Side-chain swaps in a nanobody against an SRPBCC family protein

The target is an SRPBCC family protein from Bacteroidota, possibly a single domain of it: MAKKKINLYKKGKPMKKIRIPYNGKQVTAYRLRISSHIAMDVEKAWELVKTSALLEFITRGKVTFKPISGKFPTIWTQGSSVKTKMLLYGWLPFGGVHTLYFERIDDEQKILATKESDAICKVWNHTIFIETAEDKGILYTDEIIIYAGIWSKIVTLWAKQFYIYRQKRWRKLSAKANKSTV

The starting nanobody, numbered sequentially along its chain, is: QVQLVESGGGLVQAGGSLRLSCAVSGRISAGSYLGWFRQAPGKEREFVATIFEVIPSILYADSVKGRFTISRDTAKNMVFLQMNSLKIEDTALYYCAVSNPSSSLPPDSLGLYGYWGQGTQVTVSS

Structure prediction before any mutation:
Amino acid sequence: MAKKKINLYKKGKPMKKIRIPYNGKQVTAYRLRISSHIAMDVEKAWELVKTSALLEFITRGKVTFKPISGKFPTIWTQGSSVKTKMLLYGWLPFGGVHTLYFERIDDEQKILATKESDAICKVWNHTIFIETAEDKGILYTDEIIIYAGIWSKIVTLWAKQFYIYRQKRWRKLSAKANKSTV
Amino acid sequence: QVQLVESGGGLVQAGGSLRLSCAVSGRISAGSYLGWFRQAPGKEREFVATIFEVIPSILYADSVKGRFTISRDTAKNMVFLQMNSLKIEDTALYYCAVSNPSSSLPPDSLGLYGYWGQGTQVTVSS
Repeated sequence: MAKKKINLYKKGKPMKKIRIPYNGKQVTAYRLRISSHIAMDVEKAWELVKTSALLEFITRGKVTFKPISGKFPTIWTQGSSVKTKMLLYGWLPFGGVHTLYFERIDDEQKILATKESDAICKVWNHTIFIETAEDKGILYTDEIIIYAGIWSKIVTLWAKQFYIYRQKRWRKLSAKANKSTV
Repeated sequence: QVQLVESGGGLVQAGGSLRLSCAVSGRISAGSYLGWFRQAPGKEREFVATIFEVIPSILYADSVKGRFTISRDTAKNMVFLQMNSLKIEDTALYYCAVSNPSSSLPPDSLGLYGYWGQGTQVTVSS
């Protein structure tokens, strides 16, 4: 078996100003990259990340989803789109209708990538990388490119805390993986 | 590959309680739902409750909400249904089921579930 690469946490800036094309123009956007180690088997983590239940669990407390079609599909499929309203902190409507397009779900490389947008966040390109670590855990990375016009920096600062929270929820889940539930 | 064996059914008076157990053998995807369905004589199989394998994400049918509790013991690979305040209309053959990991159907949909047990009878008398 090939040795698992470990991509240690970077102590540098997780948030970087970048220029991206948008509607035929170059605009200022932000790239956010947050990684952490999660003590979970790589195949188990990959099975979970492909589910809507996982998304709802790791966002609970920060974002509540109200899918336009009533419920999310149980699993995400490459090439599909879902539409949802979002309530920040359970009560504050944000962005109108949020669209998630599942651009890439790569079982071999364990990469899941979406292109998302709403009325405030014009670009929200999110890529998840899951890599096996030598300690039988994973290195889990969220990489996000955000453009929200004049709101881009404020939205990205919120997003940084949001993705740190999501990864904390992932780690909480790994601690619960073998326990009974109510 | 996945095998399910229900137990704990029986005869009980209305207002009583009963606990169903489902022993699961074989590997279950971390993205699976484990559920209970029931079928009364002459009726179609209907959804009762479901729980996600590793996350406490639970859904109940309206007819049992507040009376039934689903739970999961991953160490023993078991699923339970605690049935309280039983009614005559709860009389049915109760099935344990595990979702098909390839399906995107909703968690309360019969079609999501690809693996089924043989069922355990619950009979509620007046």

All structures and outcomes described here come from model predictions, and none has been measured experimentally.

Candidate 1. Predicted affinity for the A30L variant goes down. Ala30, in the binder's CDR1, rests against the target's helical residues Lys44 and Leu48 and makes a backbone hydrogen bond to Glu47. Leucine keeps these contacts and also reaches target Val182, but the binder shifts on the target. Binder Ser29 and Gly31 gain hydrogen bonds to Glu47 and binder Val54 meets target Lys176, while the salt bridge from binder Arg27 to Glu47 breaks. The larger side chain probably needs more room than this site offers. The starting design remains the running best.

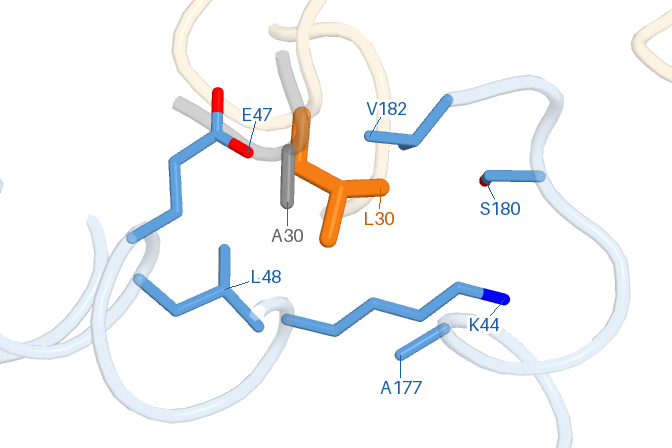
The A30L swap is shown with target Lys44, Glu47, Leu48, Ala177, Ser180 and Val182, with the old side chain in gray, the new one in orange and the target's residues in blue. Throughout, dashed lines are the polar contacts of just the one model drawn; the discussion ignores those that don't recur across predictions.

Candidate 2. The modelled interaction made by the P107Q variant keeps about the strength of the running best. Pro107, in CDR3, only grazes Thr74 in a target loop, and glutamine does the same. The proline ring therefore seems dispensable, and a neutral amide adds no evident contact. The swap is not kept.

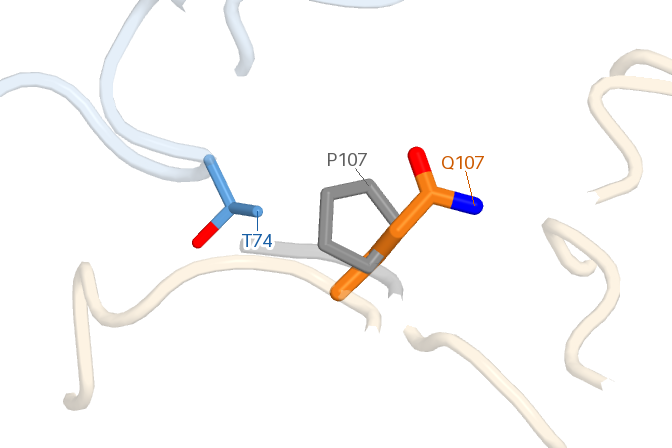
The P107Q swap is shown beside target Thr74.

Candidate 3. With S29K in the binder, predicted affinity for the target falls. Ser29, in CDR1, has marginal contact with target Glu47. Lysine lies more fully against that glutamate but forms no salt bridge, despite its opposite charge. The contacts do not explain the loss, although a long, flexible cation may be poorly placed so near binder Arg27, which already pairs with Glu47. Ser29 stays.

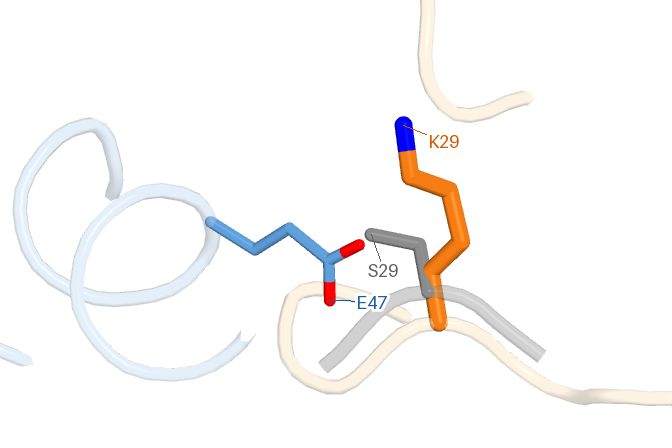
The S29K swap is shown beside target Glu47.

Candidate 4. Predicted affinity for the P107R variant goes up. Like proline, arginine only brushes target Thr74, and the new contacts appear nearby in CDR3, where binder Ser103 and Ser104 gain hydrogen bonds to Thr74 involving the backbone. The benefit thus looks indirect, arising from a better fit between the two loops. Since glutamine brings no gain here, the charge or length of arginine probably matters more than the removal of proline. P107R is carried forward into the running best.

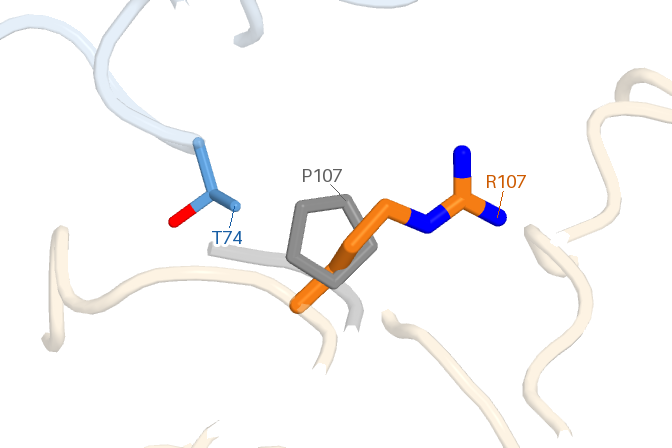
The P107R swap is shown beside target Thr74.

Candidate 5. The modelled interaction made by the A30L variant, now built on the Arg107 design, loses strength against the running best. Leucine lies against target Lys44, Glu47 and Leu48, but lacks alanine's backbone hydrogen bond to Glu47. Binder Ser29 and Gly31 again bond to that glutamate, and binder framework residue Leu59 reaches target Lys71. Meanwhile the Arg27 salt bridge breaks again, and binder Ser104 loses its recently gained bond to target Thr74. The similar result on both backgrounds suggests that bulk at position 30 disturbs how CDR1 sits on the helix. Ala30 is retained.

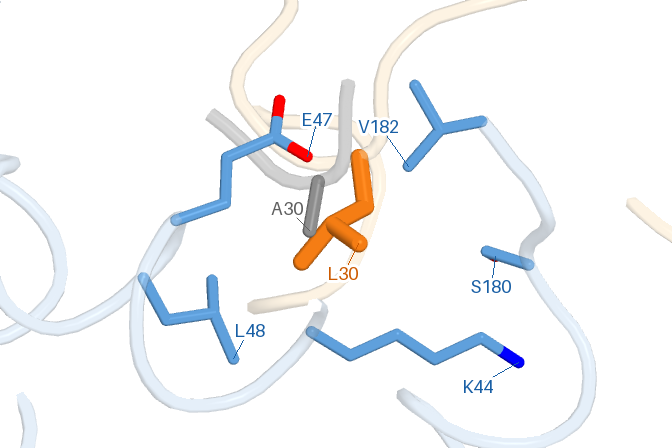
The A30L swap is shown with target Lys44, Glu47, Leu48, Ser180 and Val182.

Candidate 6. With S29I in the binder, expected affinity for the target falls. Isoleucine makes no more contact with target Glu47 than serine does, and binder Arg27 loses its salt bridge to that residue. A branched hydrocarbon cannot hydrogen-bond to a carboxylate and may unsettle the neighboring loop. Taken with the lysine result, this suggests that position 29 is ill suited to larger side chains with much aliphatic surface. The running best is unchanged.

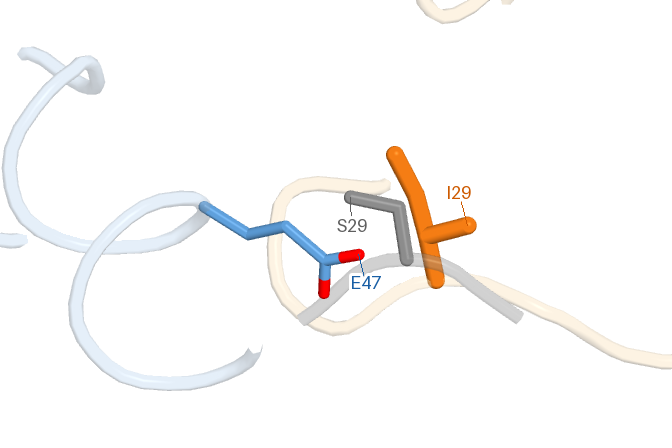
The S29I swap is shown beside target Glu47.

Candidate 7. Predicted affinity for the R107D variant goes down sharply. Aspartate exchanges arginine's light contact with target Thr74 for a salt bridge to target Lys71, so the contacts alone do not account for the drop. Binder Asp108 already pairs with Lys71, however, and an adjacent carboxylate may repel it or compete for the same partner. Reversing the charge may also remove whatever broader electrostatic advantage arginine supplies. Arg107 stays.

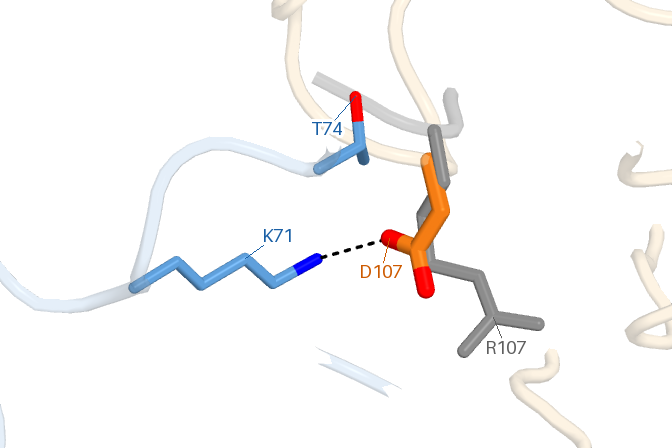
The R107D swap is shown with target Lys71 and Thr74.

Candidate 8. The modelled interaction made by the combined S104T and L105I variant loses a great deal of strength against the running best. At CDR3 position 104, threonine preserves the backbone-to-backbone hydrogen bond with target Thr74 and the contact with Ile75, but lacks serine's additional bond to Thr74. Ile105 keeps leucine's backbone bond to Thr74, and binder Ser29 gains a hydrogen bond to target Glu47. Both new side chains branch at the beta carbon, which could constrain a stretch that binds largely through its main chain. Neither swap is tested alone, so the loss cannot be assigned to one, and both are dropped.

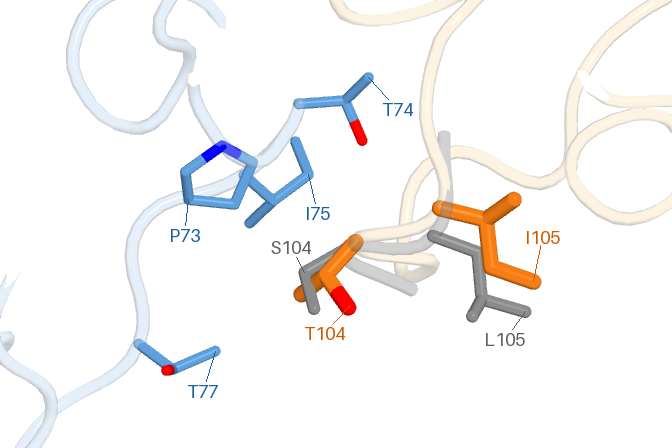
The S104T and L105I swaps are shown with target Pro73, Thr74, Ile75 and Thr77.

Candidate 9. With F52H in the binder, predicted affinity for the target rises. Phe52, in CDR2, sits against target Leu48, Thr51 and Ala53, whereas the smaller, more polar histidine only skims Leu48 and Ala53. Its neighbors take up the contact: binder Ile55 gains packing against Leu48 and Ala53, and binder Pro56 meets target Phe57. A plausible reading is that the smaller ring lets the tip of CDR2 settle more closely onto this hydrophobic helical surface. F52H joins P107R in the running best.

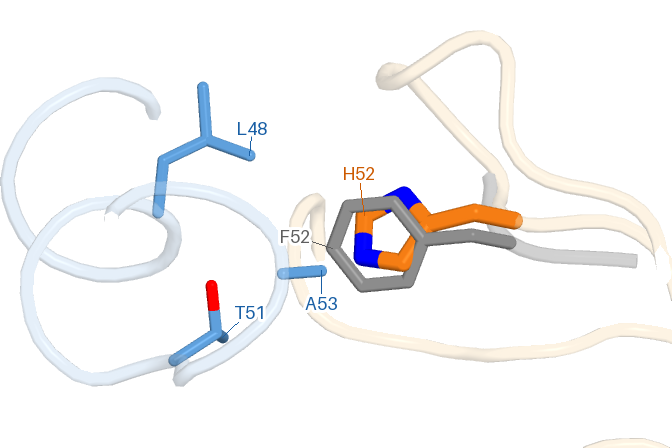
The F52H swap is shown with target Leu48, Thr51 and Ala53.

Candidate 10. Predicted affinity for the P56A variant stays about the same. Alanine gives up proline's contact with target Phe57 and makes only faint contact with Lys176 and Val182, while binder Ile55 loses its packing against target Leu48. These contacts appear individually dispensable, which cautions against attributing the F52H gain to them alone. Pro56 is retained.

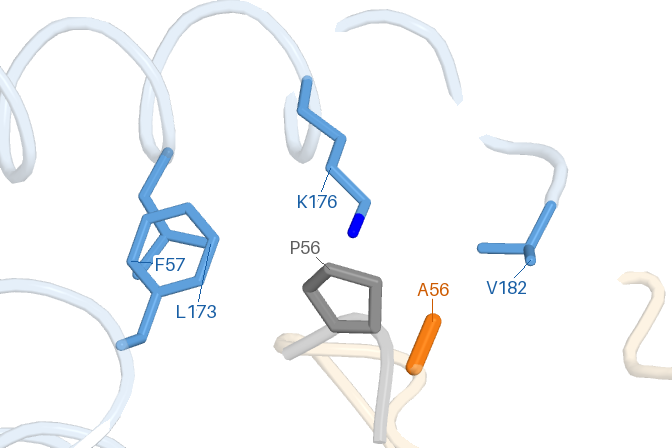
The P56A swap is shown with target Phe57, Leu173, Lys176 and Val182.

Candidate 11. The modelled interaction made by the Y33L variant roughly keeps the strength of the running best. Tyr33, in CDR1, lies against target Thr74, which leucine scarcely reaches. Binder Ser103 and Ser104 also lose the bonds to Thr74 that arrived with Arg107. An aromatic ring at position 33 therefore seems optional, and those bonds may be only part of the reason arginine helps. The swap is not kept.

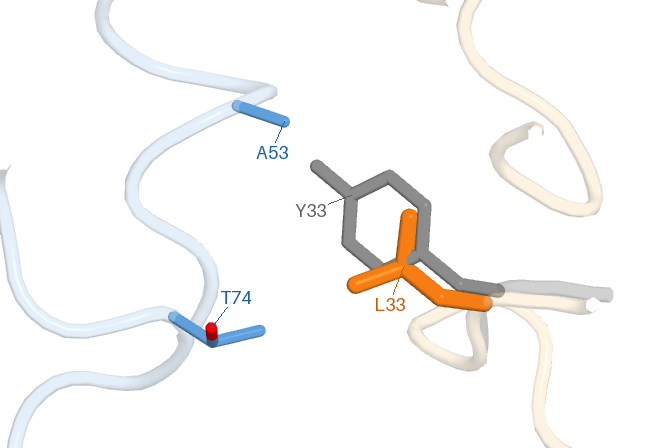
The Y33L swap is shown with target Ala53 and Thr74.

Candidate 12. With S29N and Y33W together in the binder, predicted affinity for the target rises. Where serine makes only a glancing contact, Asn29 lies against target Glu47 and hydrogen-bonds to it, as suits a short amide facing a carboxylate. Trp33 trades tyrosine's firmer contact with target Thr74 for light contact with both Thr74 and Ala53. The asparagine shows the more obvious new interaction, but the swaps arrive together and neither can be given the credit. Both are carried forward into the running best.

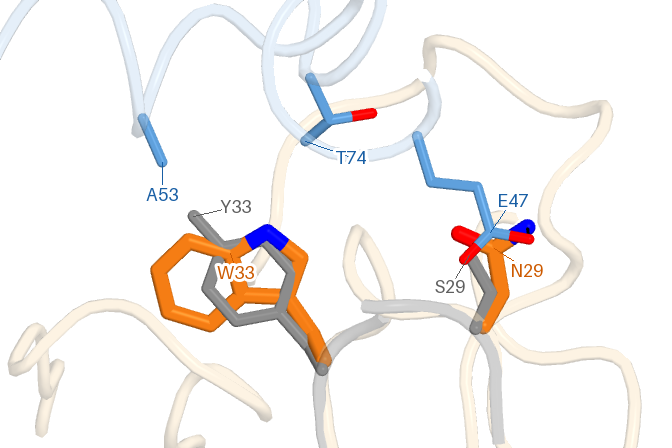
The S29N and Y33W swaps are shown with target Glu47, Ala53 and Thr74.

Candidate 13. Predicted affinity for the N29T variant stays about the same. Threonine loses asparagine's hydrogen bond and close contact with target Glu47. Also lost are the binder's Arg27 salt bridge, its Val54 contact with target Leu173 and its Ser103 bond to target Thr74. In possible compensation, binder Arg107 forms a salt bridge with target Glu56, and binder Asp108 lies closer against target Lys71. Position 29 seems to accept small polar residues without depending on the asparagine bond. The running best keeps Asn29.

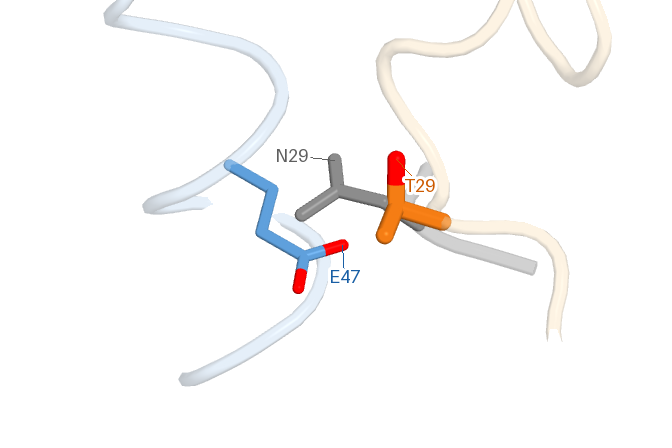
The N29T swap is shown beside target Glu47.

Candidate 14. The modelled interaction made by the combined G31N and P56Y variant loses much strength against the running best. In CDR1, Asn31 remains as marginal to target Glu47 and Thr51 as glycine is. In CDR2, Tyr56 lies against target Lys176 in place of proline's partner, Phe57. Binder Trp33 gains packing against target Ala53 and Thr74, and binder Leu59 against Lys71, but both Arg27 and Asn29 lose their hold on target Glu47. Removing glycine's flexibility could distort CDR1, or the bulky tyrosine could displace CDR2, and this pairing cannot separate the possibilities. Neither swap is kept.

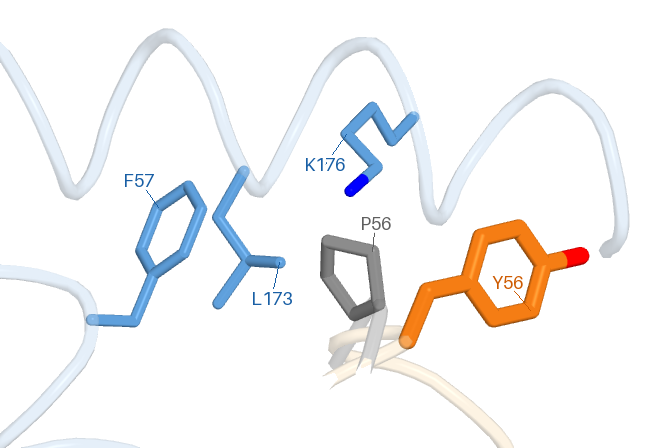
The P56Y swap is shown with target Phe57, Leu173 and Lys176.

Candidate 15. With S104A and D108R together in the binder, expected affinity for the target roughly holds. Ala104 loses serine's contact with target Ile75 but preserves its hydrogen bonding to Thr74, indicating that the serine hydroxyl is not needed for those bonds. Arg108 gives up aspartate's salt bridge to target Lys71 and finds no stable partner. That bridge appears dispensable in this combination, although the swaps could have offsetting effects. The running best is unchanged.

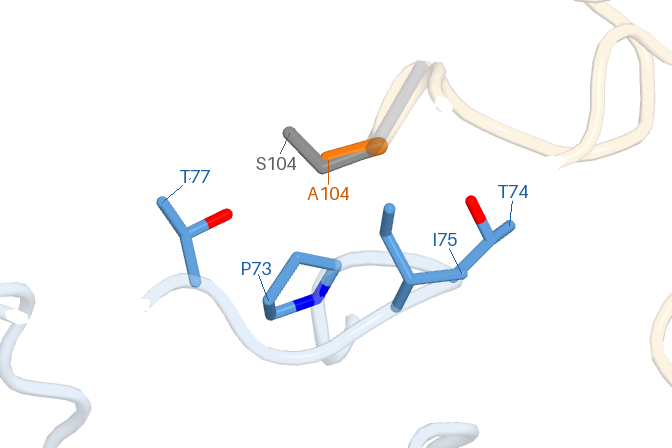
The S104A swap is shown with target Pro73, Thr74, Ile75 and Thr77.

Candidate 16. Predicted affinity for the R107D variant, now on the design carrying Asn29, Trp33 and His52, goes down. Aspartate again replaces a slight contact with target Thr74 by a salt bridge to target Lys71, and again the new ion pair brings no net benefit. Across the variants at position 107, arginine is favored, proline and glutamine are comparable, and aspartate is disfavored relative to arginine. This pattern suggests a preference for positive charge, perhaps related to target Glu56, which Arg107 reaches in candidate 13. Arg107 is retained.

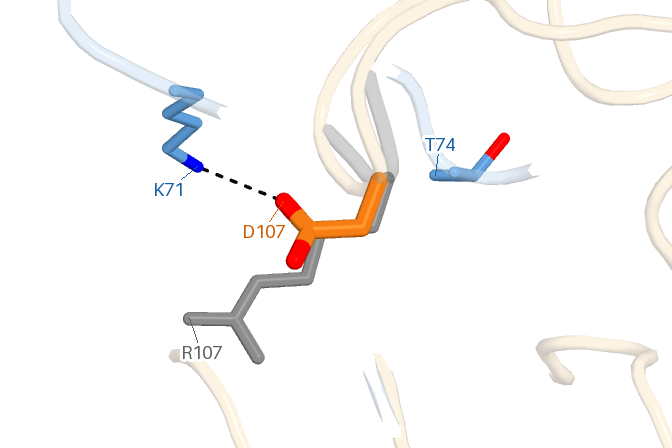
The R107D swap is shown with target Lys71 and Thr74.

The best design overall is candidate 12, which carries S29N, Y33W, F52H and P107R. Its predicted binding is far stronger than that of the starting nanobody, and its interface is modelled with confidence. Its sequence is: QVQLVESGGGLVQAGGSLRLSCAVSGRINAGSWLGWFRQAPGKEREFVATIHEVIPSILYADSVKGRFTISRDTAKNMVFLQMNSLKIEDTALYYCAVSNPSSSLPRDSLGLYGYWGQGTQVTVSS

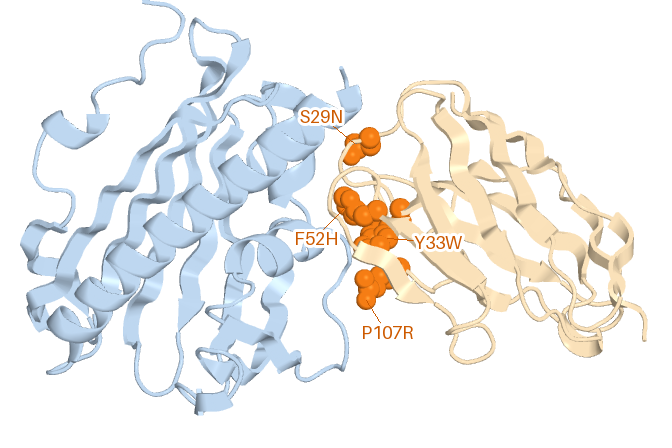
The final complex is shown with the target in pale blue, the binder in pale orange and the side chains that differ from the start as orange spheres.

Against the target helix bearing Lys44, Glu47 and Leu48, the predictions favor a compact CDR1, with Arg27 paired to Glu47, a small polar residue such as asparagine or threonine at 29, and alanine at 30. Lysine or isoleucine at 29 and leucine at 30 are disfavored. The target's hydrophobic surface of Leu48, Ala53, Leu54, Phe57 and Leu173 is covered by binder Val54, Ile55 and Pro56, although the first two are never varied. Beside them, histidine is preferred to phenylalanine at 52. Alanine is tolerated at 56, but tyrosine there combined with asparagine at 31 is best avoided.

At the target's Thr74 loop, the predictions favor preserving the backbone hydrogen bonding of binder residues 103 to 105, with serine or possibly alanine at 104 and without the beta-branched pair Thr104 and Ile105. Binder position 33 accepts several large side chains, and the Asp108 bridge to target Lys71 appears optional. Position 107 favors arginine and disfavors aspartate, even though aspartate makes the more visible contact.